# Mutating a nanobody against Protein KIBRA-like

The target is Protein KIBRA-like, from Euteleostomi, possibly a single domain of it: MLRDYLAVARDALSAQKEIYQVKEQRLRLAQQEYRQLHDAWKDKSTSQTSLNSRSSSSSKYDPDILKAEISTAKSRVNKLKRDLACMKQELQFKEQGFETLKEMT

The starting nanobody, numbered sequentially along the chain, is: QVQLVESGGGSVQAGGSLRLSCAASGSTLSNYNIGWFRQAPGKEREGVAALIILADKAYYADSVKGRFTVSLDNAKNTVYLQMNSLKPEDTALYYCAAIDEDDVALFFPSFYSYWGQGTQVTVSA

The two are predicted to dock like this:
Amino acid sequence: MLRDYLAVARDALSAQKEIYQVKEQRLRLAQQEYRQLHDAWKDKSTSQTSLNSRSSSSSKYDPDILKAEISTAKSRVNKLKRDLACMKQELQFKEQGFETLKEMT
Amino acid sequence: QVQLVESGGGSVQAGGSLRLSCAASGSTLSNYNIGWFRQAPGKEREGVAALIILADKAYYADSVKGRFTVSLDNAKNTVYLQMNSLKPEDTALYYCAAIDEDDVALFFPSFYSYWGQGTQVTVSA
């Protein structure tokens, strides 16, 4: 019946909003990781104390590894931004459709 | 592309319990939202339970609330439907279905992209 459809549709819209919020949090964490890697790169490149050979050669401070991690983190941020933009448009569309259906009852 | 296989169906007497499994292969279930549906002979397919994995939230049809519980085992890539206090009215072919994690369909079967073949549950009086 139409009332049963509206109840399920309302719950679906609510769940869609919750998924959006979870992905927003994932974006914030991904942005934080990108910033941390970028700052580590800058700190290493501005330090004059890196003259020692350091016995740990395969750490996070390896320039090629760090560069690859920065690129990966940036790609993850960009994907999450695109996903959230698409989800926001879909959510707005579904919310308008739900309000229209409500008015018909 | 995910493939879904249901198992755990069978025959029980009213008041009994069964646990259905929906094992996924080809992709991790964390990329999806999952629905459980059932179809009795001569009836339309109806939603039973849904799991919104990203939000860790489950939804149930009124006819099964308090008796059925859906859960996820990430390590086994499997969703379960625990069915307690079974009634003859629960007799049906049970399916699991999946939709992309960004979409929510709950009990609207036409929105789900991937379906299992089903497992039979028979509850005798």

All structures and binding outcomes here are computed predictions, not measurements.

1. Put simply, K57R is predicted to make the nanobody hold the target less tightly. In the starting design, K57 in CDR2 lies against target E18 and forms a salt bridge with it. Arginine keeps the positive charge in a broader group, but the variant has no reliable modelled pose, so contacts cannot explain the loss. The starting design remains the baseline.

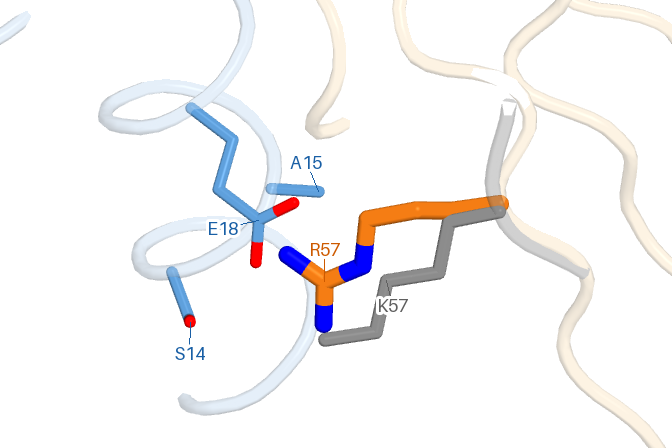
K57R overlaid on the earlier pose near target S14, A15 and E18, with the old side chain gray, the new one orange and target residues blue. Here and below, any dashes link polar atoms that lie close in one sampled model; some don't hold up in repeat predictions, and the text doesn't count them.

2. If the binder is given E101F, it is expected to bind worse. E101 in CDR3 rests against target K23 and pairs with its positive charge. The phenylalanine cannot be placed with confidence, but it has no way to form that salt bridge, which is a plausible cause. E101 stays.

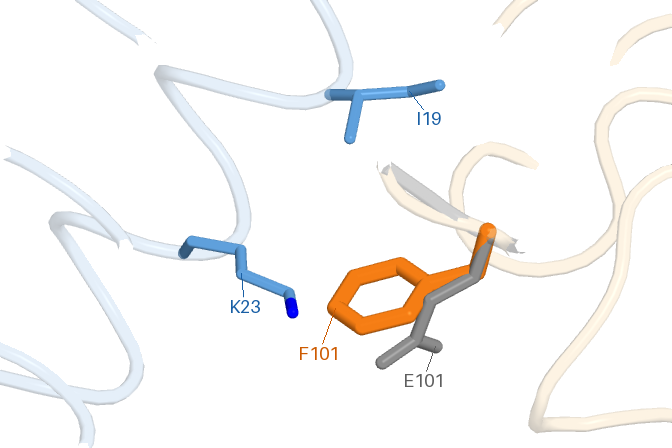
E101F overlaid on the earlier pose, with target I19 and K23.

3. The Y59H plus F107Y variant shows poorer predicted binding. In the baseline, Y59 in CDR2 covers target D11 and A15, while F107 in CDR3 meets target V8. A smaller ring at 59 or an added hydroxyl at 107 might suit these contacts less well, but the pose is uncertain and the effects cannot be separated. Both mutations are dropped.

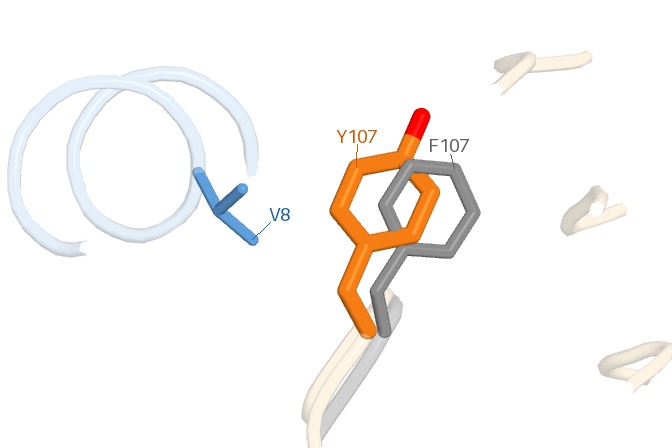
F107Y overlaid on the earlier pose, with target V8.

4. In CDR2, A55L greatly strengthens predicted binding. Alanine only grazes target E18, whereas leucine reaches A15, E18 and I19. The longer nonpolar side chain probably fills space against the target helix that a methyl group leaves open. Binder Y59 loses its contact with A15, apparently an affordable trade. The A55L design becomes the baseline.

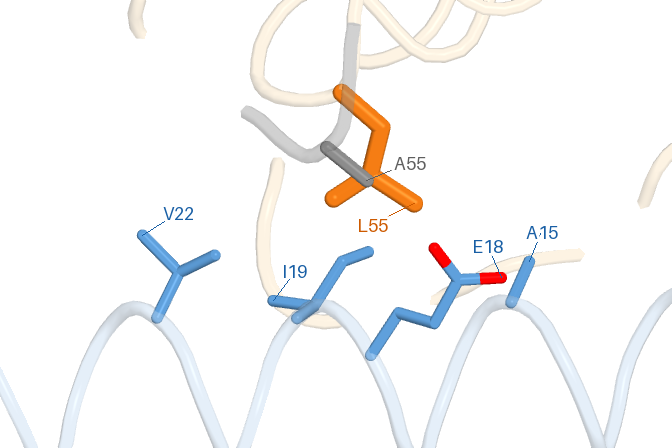
A55L beside target A15, E18, I19 and V22.

5. When V104H is introduced into the baseline, modelled binding declines sharply. V104 in CDR3 nestles against target A12, A15 and Q16, with a backbone hydrogen bond to Q16. No dependable pose emerges for histidine, but a larger, polar ring likely fits badly where valine sits close to small alanines. V104 is kept.

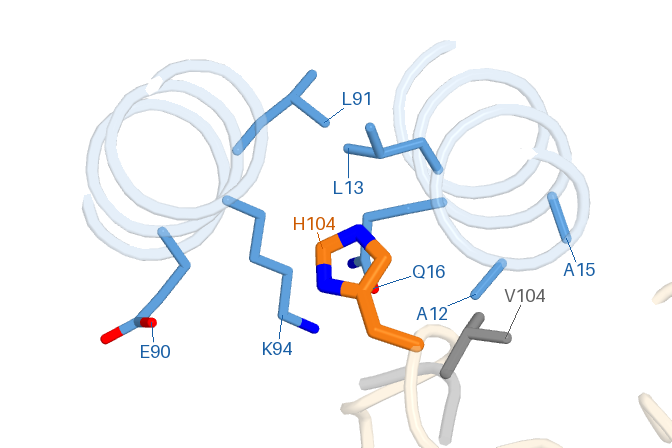
V104H overlaid on the earlier pose, with target residues including A12, A15 and Q16.

6. In short, L106F is predicted to loosen the binder's grip considerably. L106 in CDR3 lies across target V8, D11 and A12. Phenylalanine is also hydrophobic, so its bulk and rigid shape are the likelier problem, though the variant's placement is too uncertain to confirm this. The mutation is discarded.

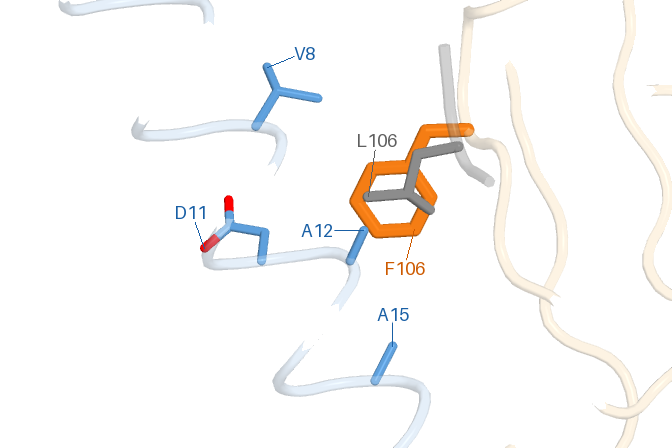
L106F beside target V8, D11, A12 and A15.

7. Given L54H and F108D together, the nanobody is expected to bind far worse. L54 in CDR2 contacts target I19 and V22, and F108 in CDR3 covers target Y5, V8 and A9. Both mutations put polar groups onto largely nonpolar surface, and burying aspartate's charge is generally costly. The variant has no trustworthy pose, and either change could be responsible. Neither is kept.

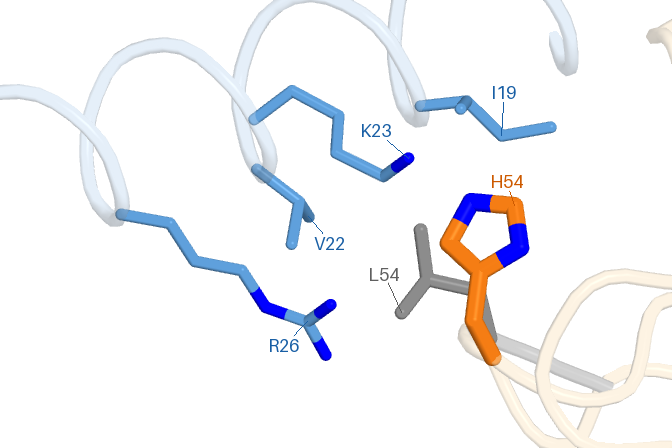
L54H overlaid on the earlier pose, with target I19, V22, K23 and R26.

8. The variant carrying I52M and Y59H shows much poorer computed binding. These CDR2 positions touch target I19 and D11, respectively, in the baseline. Methionine is more flexible than branched isoleucine, and histidine is shorter than tyrosine, so either might loosen the fit. Y59H also features in trial 3, but is isolated in neither, and the new contacts are unresolved. The baseline stands.

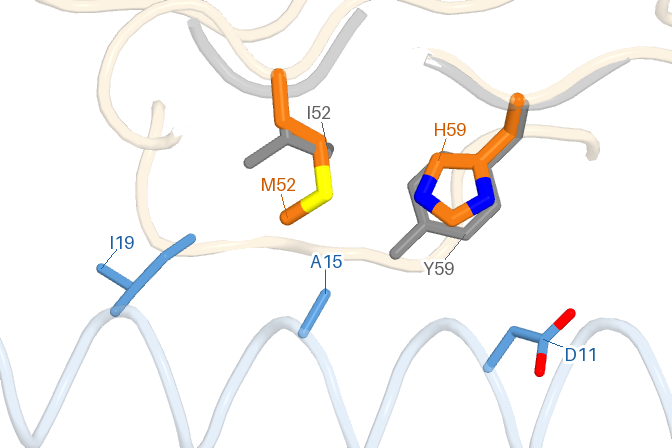
I52M and Y59H overlaid on the earlier pose, with target D11, A15 and I19.

9. Across CDR2 and CDR3, L55H with F108V greatly weakens predicted binding. Histidine replaces the leucine lying on target A15, E18 and I19, while valine offers less surface than phenylalanine to target Y5, V8 and A9. Lost hydrophobic packing is a reasonable inference, although there is no reliable pose and no way to divide the blame. Both are rejected.

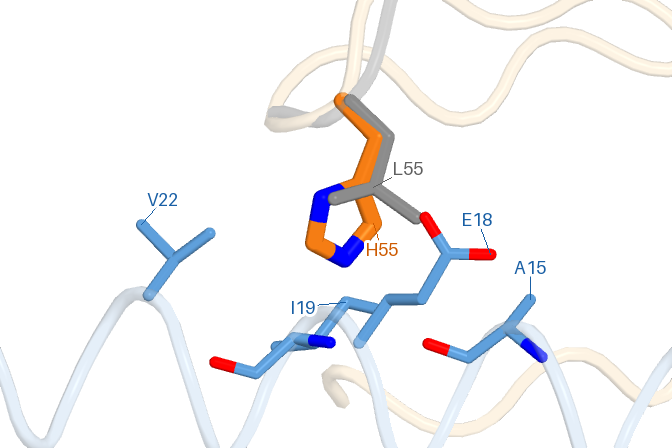
L55H overlaid on the earlier pose, with target A15, E18, I19 and V22.

10. When I52M and Y59K enter the baseline, predicted binding falls steeply. Lysine could in principle pair with target D11, which Y59 touches, but no convincing pose supports that. As in trial 8, the isoleucine on target I19 and the tyrosine disappear together, so the cost could come from either. I52 and Y59 stay.

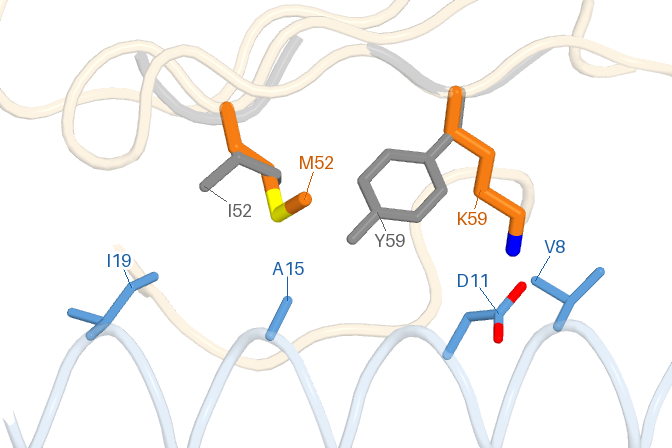
I52M and Y59K overlaid on the earlier pose, with target V8, D11, A15 and I19.

11. Put simply, D102E is predicted to leave the binder sticking about as before. D102 in CDR3 has a backbone hydrogen bond to target Q16, forms a salt bridge with K23 and touches M87, but it also sits near the negative charge of target D83. Glutamate keeps the Q16 and M87 contacts and the like-charge pairing, while losing the salt bridge. That bridge therefore seems dispensable here. The baseline retains D102.

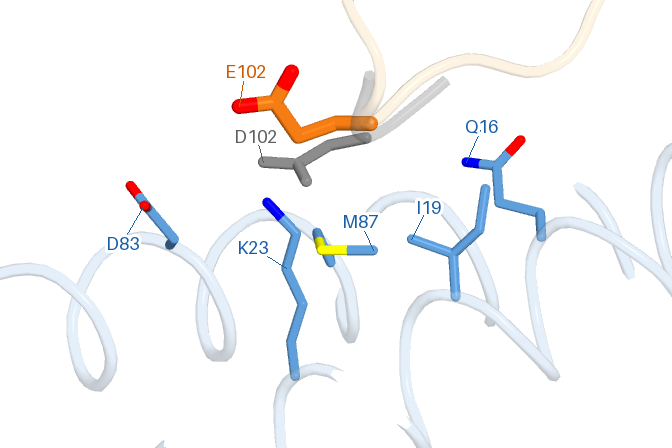
D102E beside target Q16, I19, K23, D83 and M87.

12. If the binder receives V104W, it is expected to bind far worse. Tryptophan is much bulkier than the valine tucked against target A12, A15 and Q16, and the variant cannot be positioned reliably. Together with V104H, this suggests limited room at the site, whether the ring is polar or mostly hydrophobic. Valine stays.

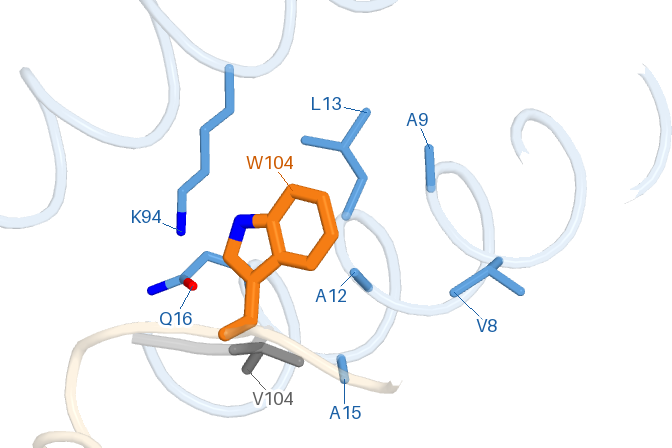
V104W overlaid on the earlier pose, with target residues including A12, A15 and Q16.

13. The D102N plus D103N variant shows better predicted binding. N102 keeps the backbone hydrogen bond to target Q16 and the M87 contact, exchanges the K23 salt bridge for a hydrogen bond, and now both touches and hydrogen bonds to D83. Its CDR3 neighbor at 103 stays peripheral, brushing target E90 as well as Q16 and K94. Removing negative charge near an acidic part of the target probably helps, even though binder E101 now lies close to D83. The contacts point toward 102, but neither mutation is tested alone. Both join the baseline.

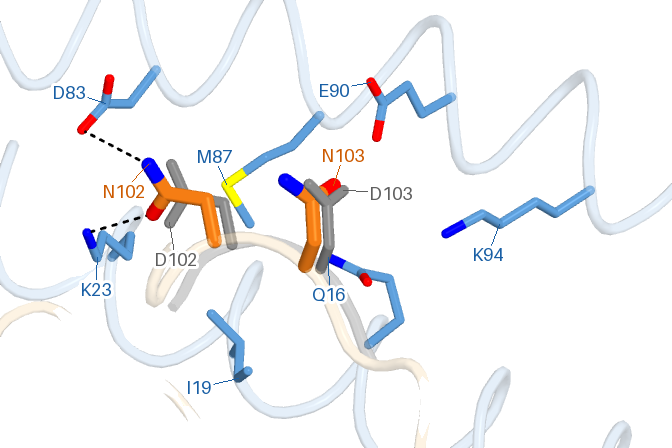
D102N and D103N with target residues including Q16, K23, D83, M87, E90 and K94.

14. Back in CDR2, K57R leaves predicted binding about as it is. Arginine forms a salt bridge with target E18, just as lysine does. The same mutation is unfavorable in trial 1, so its effect appears to depend on the surrounding design, for reasons the contacts do not reveal. K57 is retained.

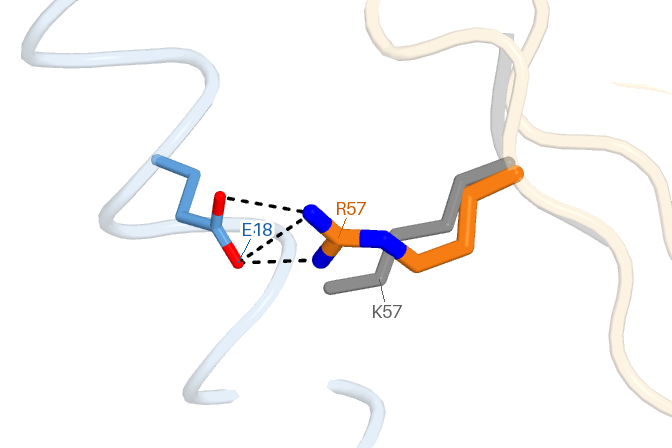
K57R beside target E18.

15. When N31D and K57R are added to the baseline, modelled binding holds roughly steady. Position 31 in CDR1 makes no consistent target contact as either asparagine or aspartate, and R57 again preserves the salt bridge to target E18. The interface seems to change little, and neither mutation is carried forward.

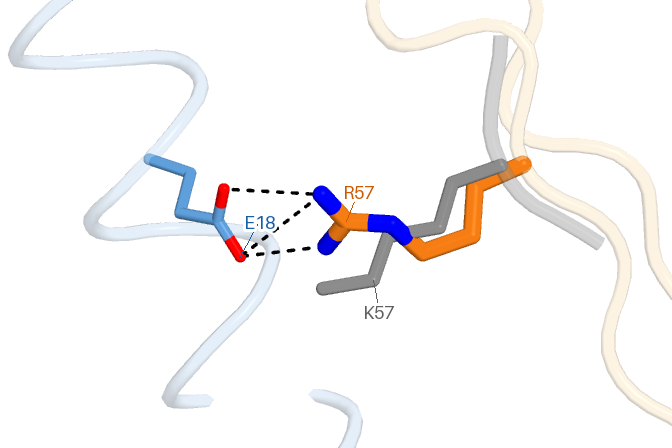
K57R with target E18.

16. In plain terms, L106F is predicted to make this baseline bind less tightly. Phenylalanine keeps leucine's contacts with target V8, D11 and A12 and also reaches A15, but binder F108 loses touch with target A9. The larger ring may gain its contact by disturbing nearby packing, which would also fit trial 6. L106 stays.

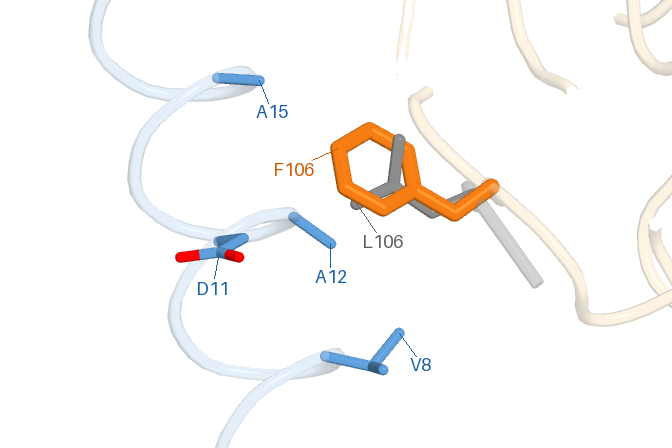
L106F with target V8, D11, A12 and A15.

The best design overall comes from trial 13 and carries A55L, D102N and D103N. It is predicted to bind far better than the starting nanobody, with moderate confidence in the modelled interface.

Its sequence is: QVQLVESGGGSVQAGGSLRLSCAASGSTLSNYNIGWFRQAPGKEREGVAALIILLDKAYYADSVKGRFTVSLDNAKNTVYLQMNSLKPEDTALYYCAAIDENNVALFFPSFYSYWGQGTQVTVSA

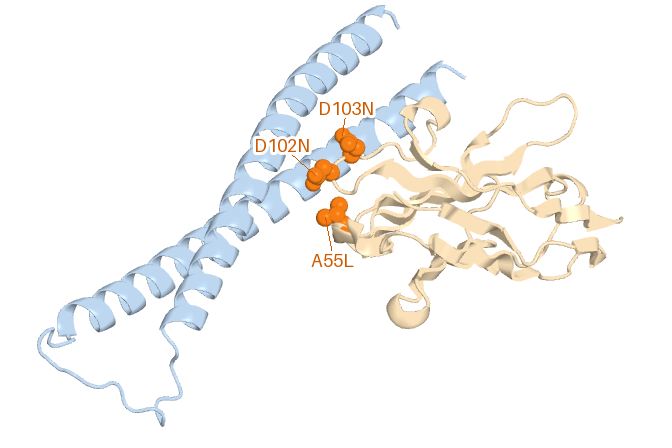
The whole final complex, with the target pale blue, the binder pale orange and side chains that differ from the start as orange spheres.

For this target, the predictions favor well-fitted hydrophobic side chains along the helical face running from Y5 to K23. In the binder's CDR2, that means I52, L54 and L55 gathered around target I19, with leucine far preferable to alanine at 55. In CDR3, it means a compact valine at 104, leucine at 106, and phenylalanines at 107 and 108 around target V8. The evidence for 52, 54, 107 and 108, and for Y59 against target D11, is less direct because those positions change only in pairs.

At the polar contacts, the predictions favor a positive residue at binder position 57 for target E18, with lysine the safer choice, and glutamate at 101 for target K23. They also prefer neutral asparagines to the aspartate pair at 102 and 103, where N102 can hydrogen bond to both target K23 and D83. They argue against rings at 104 or 106, against giving up the charge at 101, and, more tentatively, against shrinking the hydrophobic contact residues or making them polar.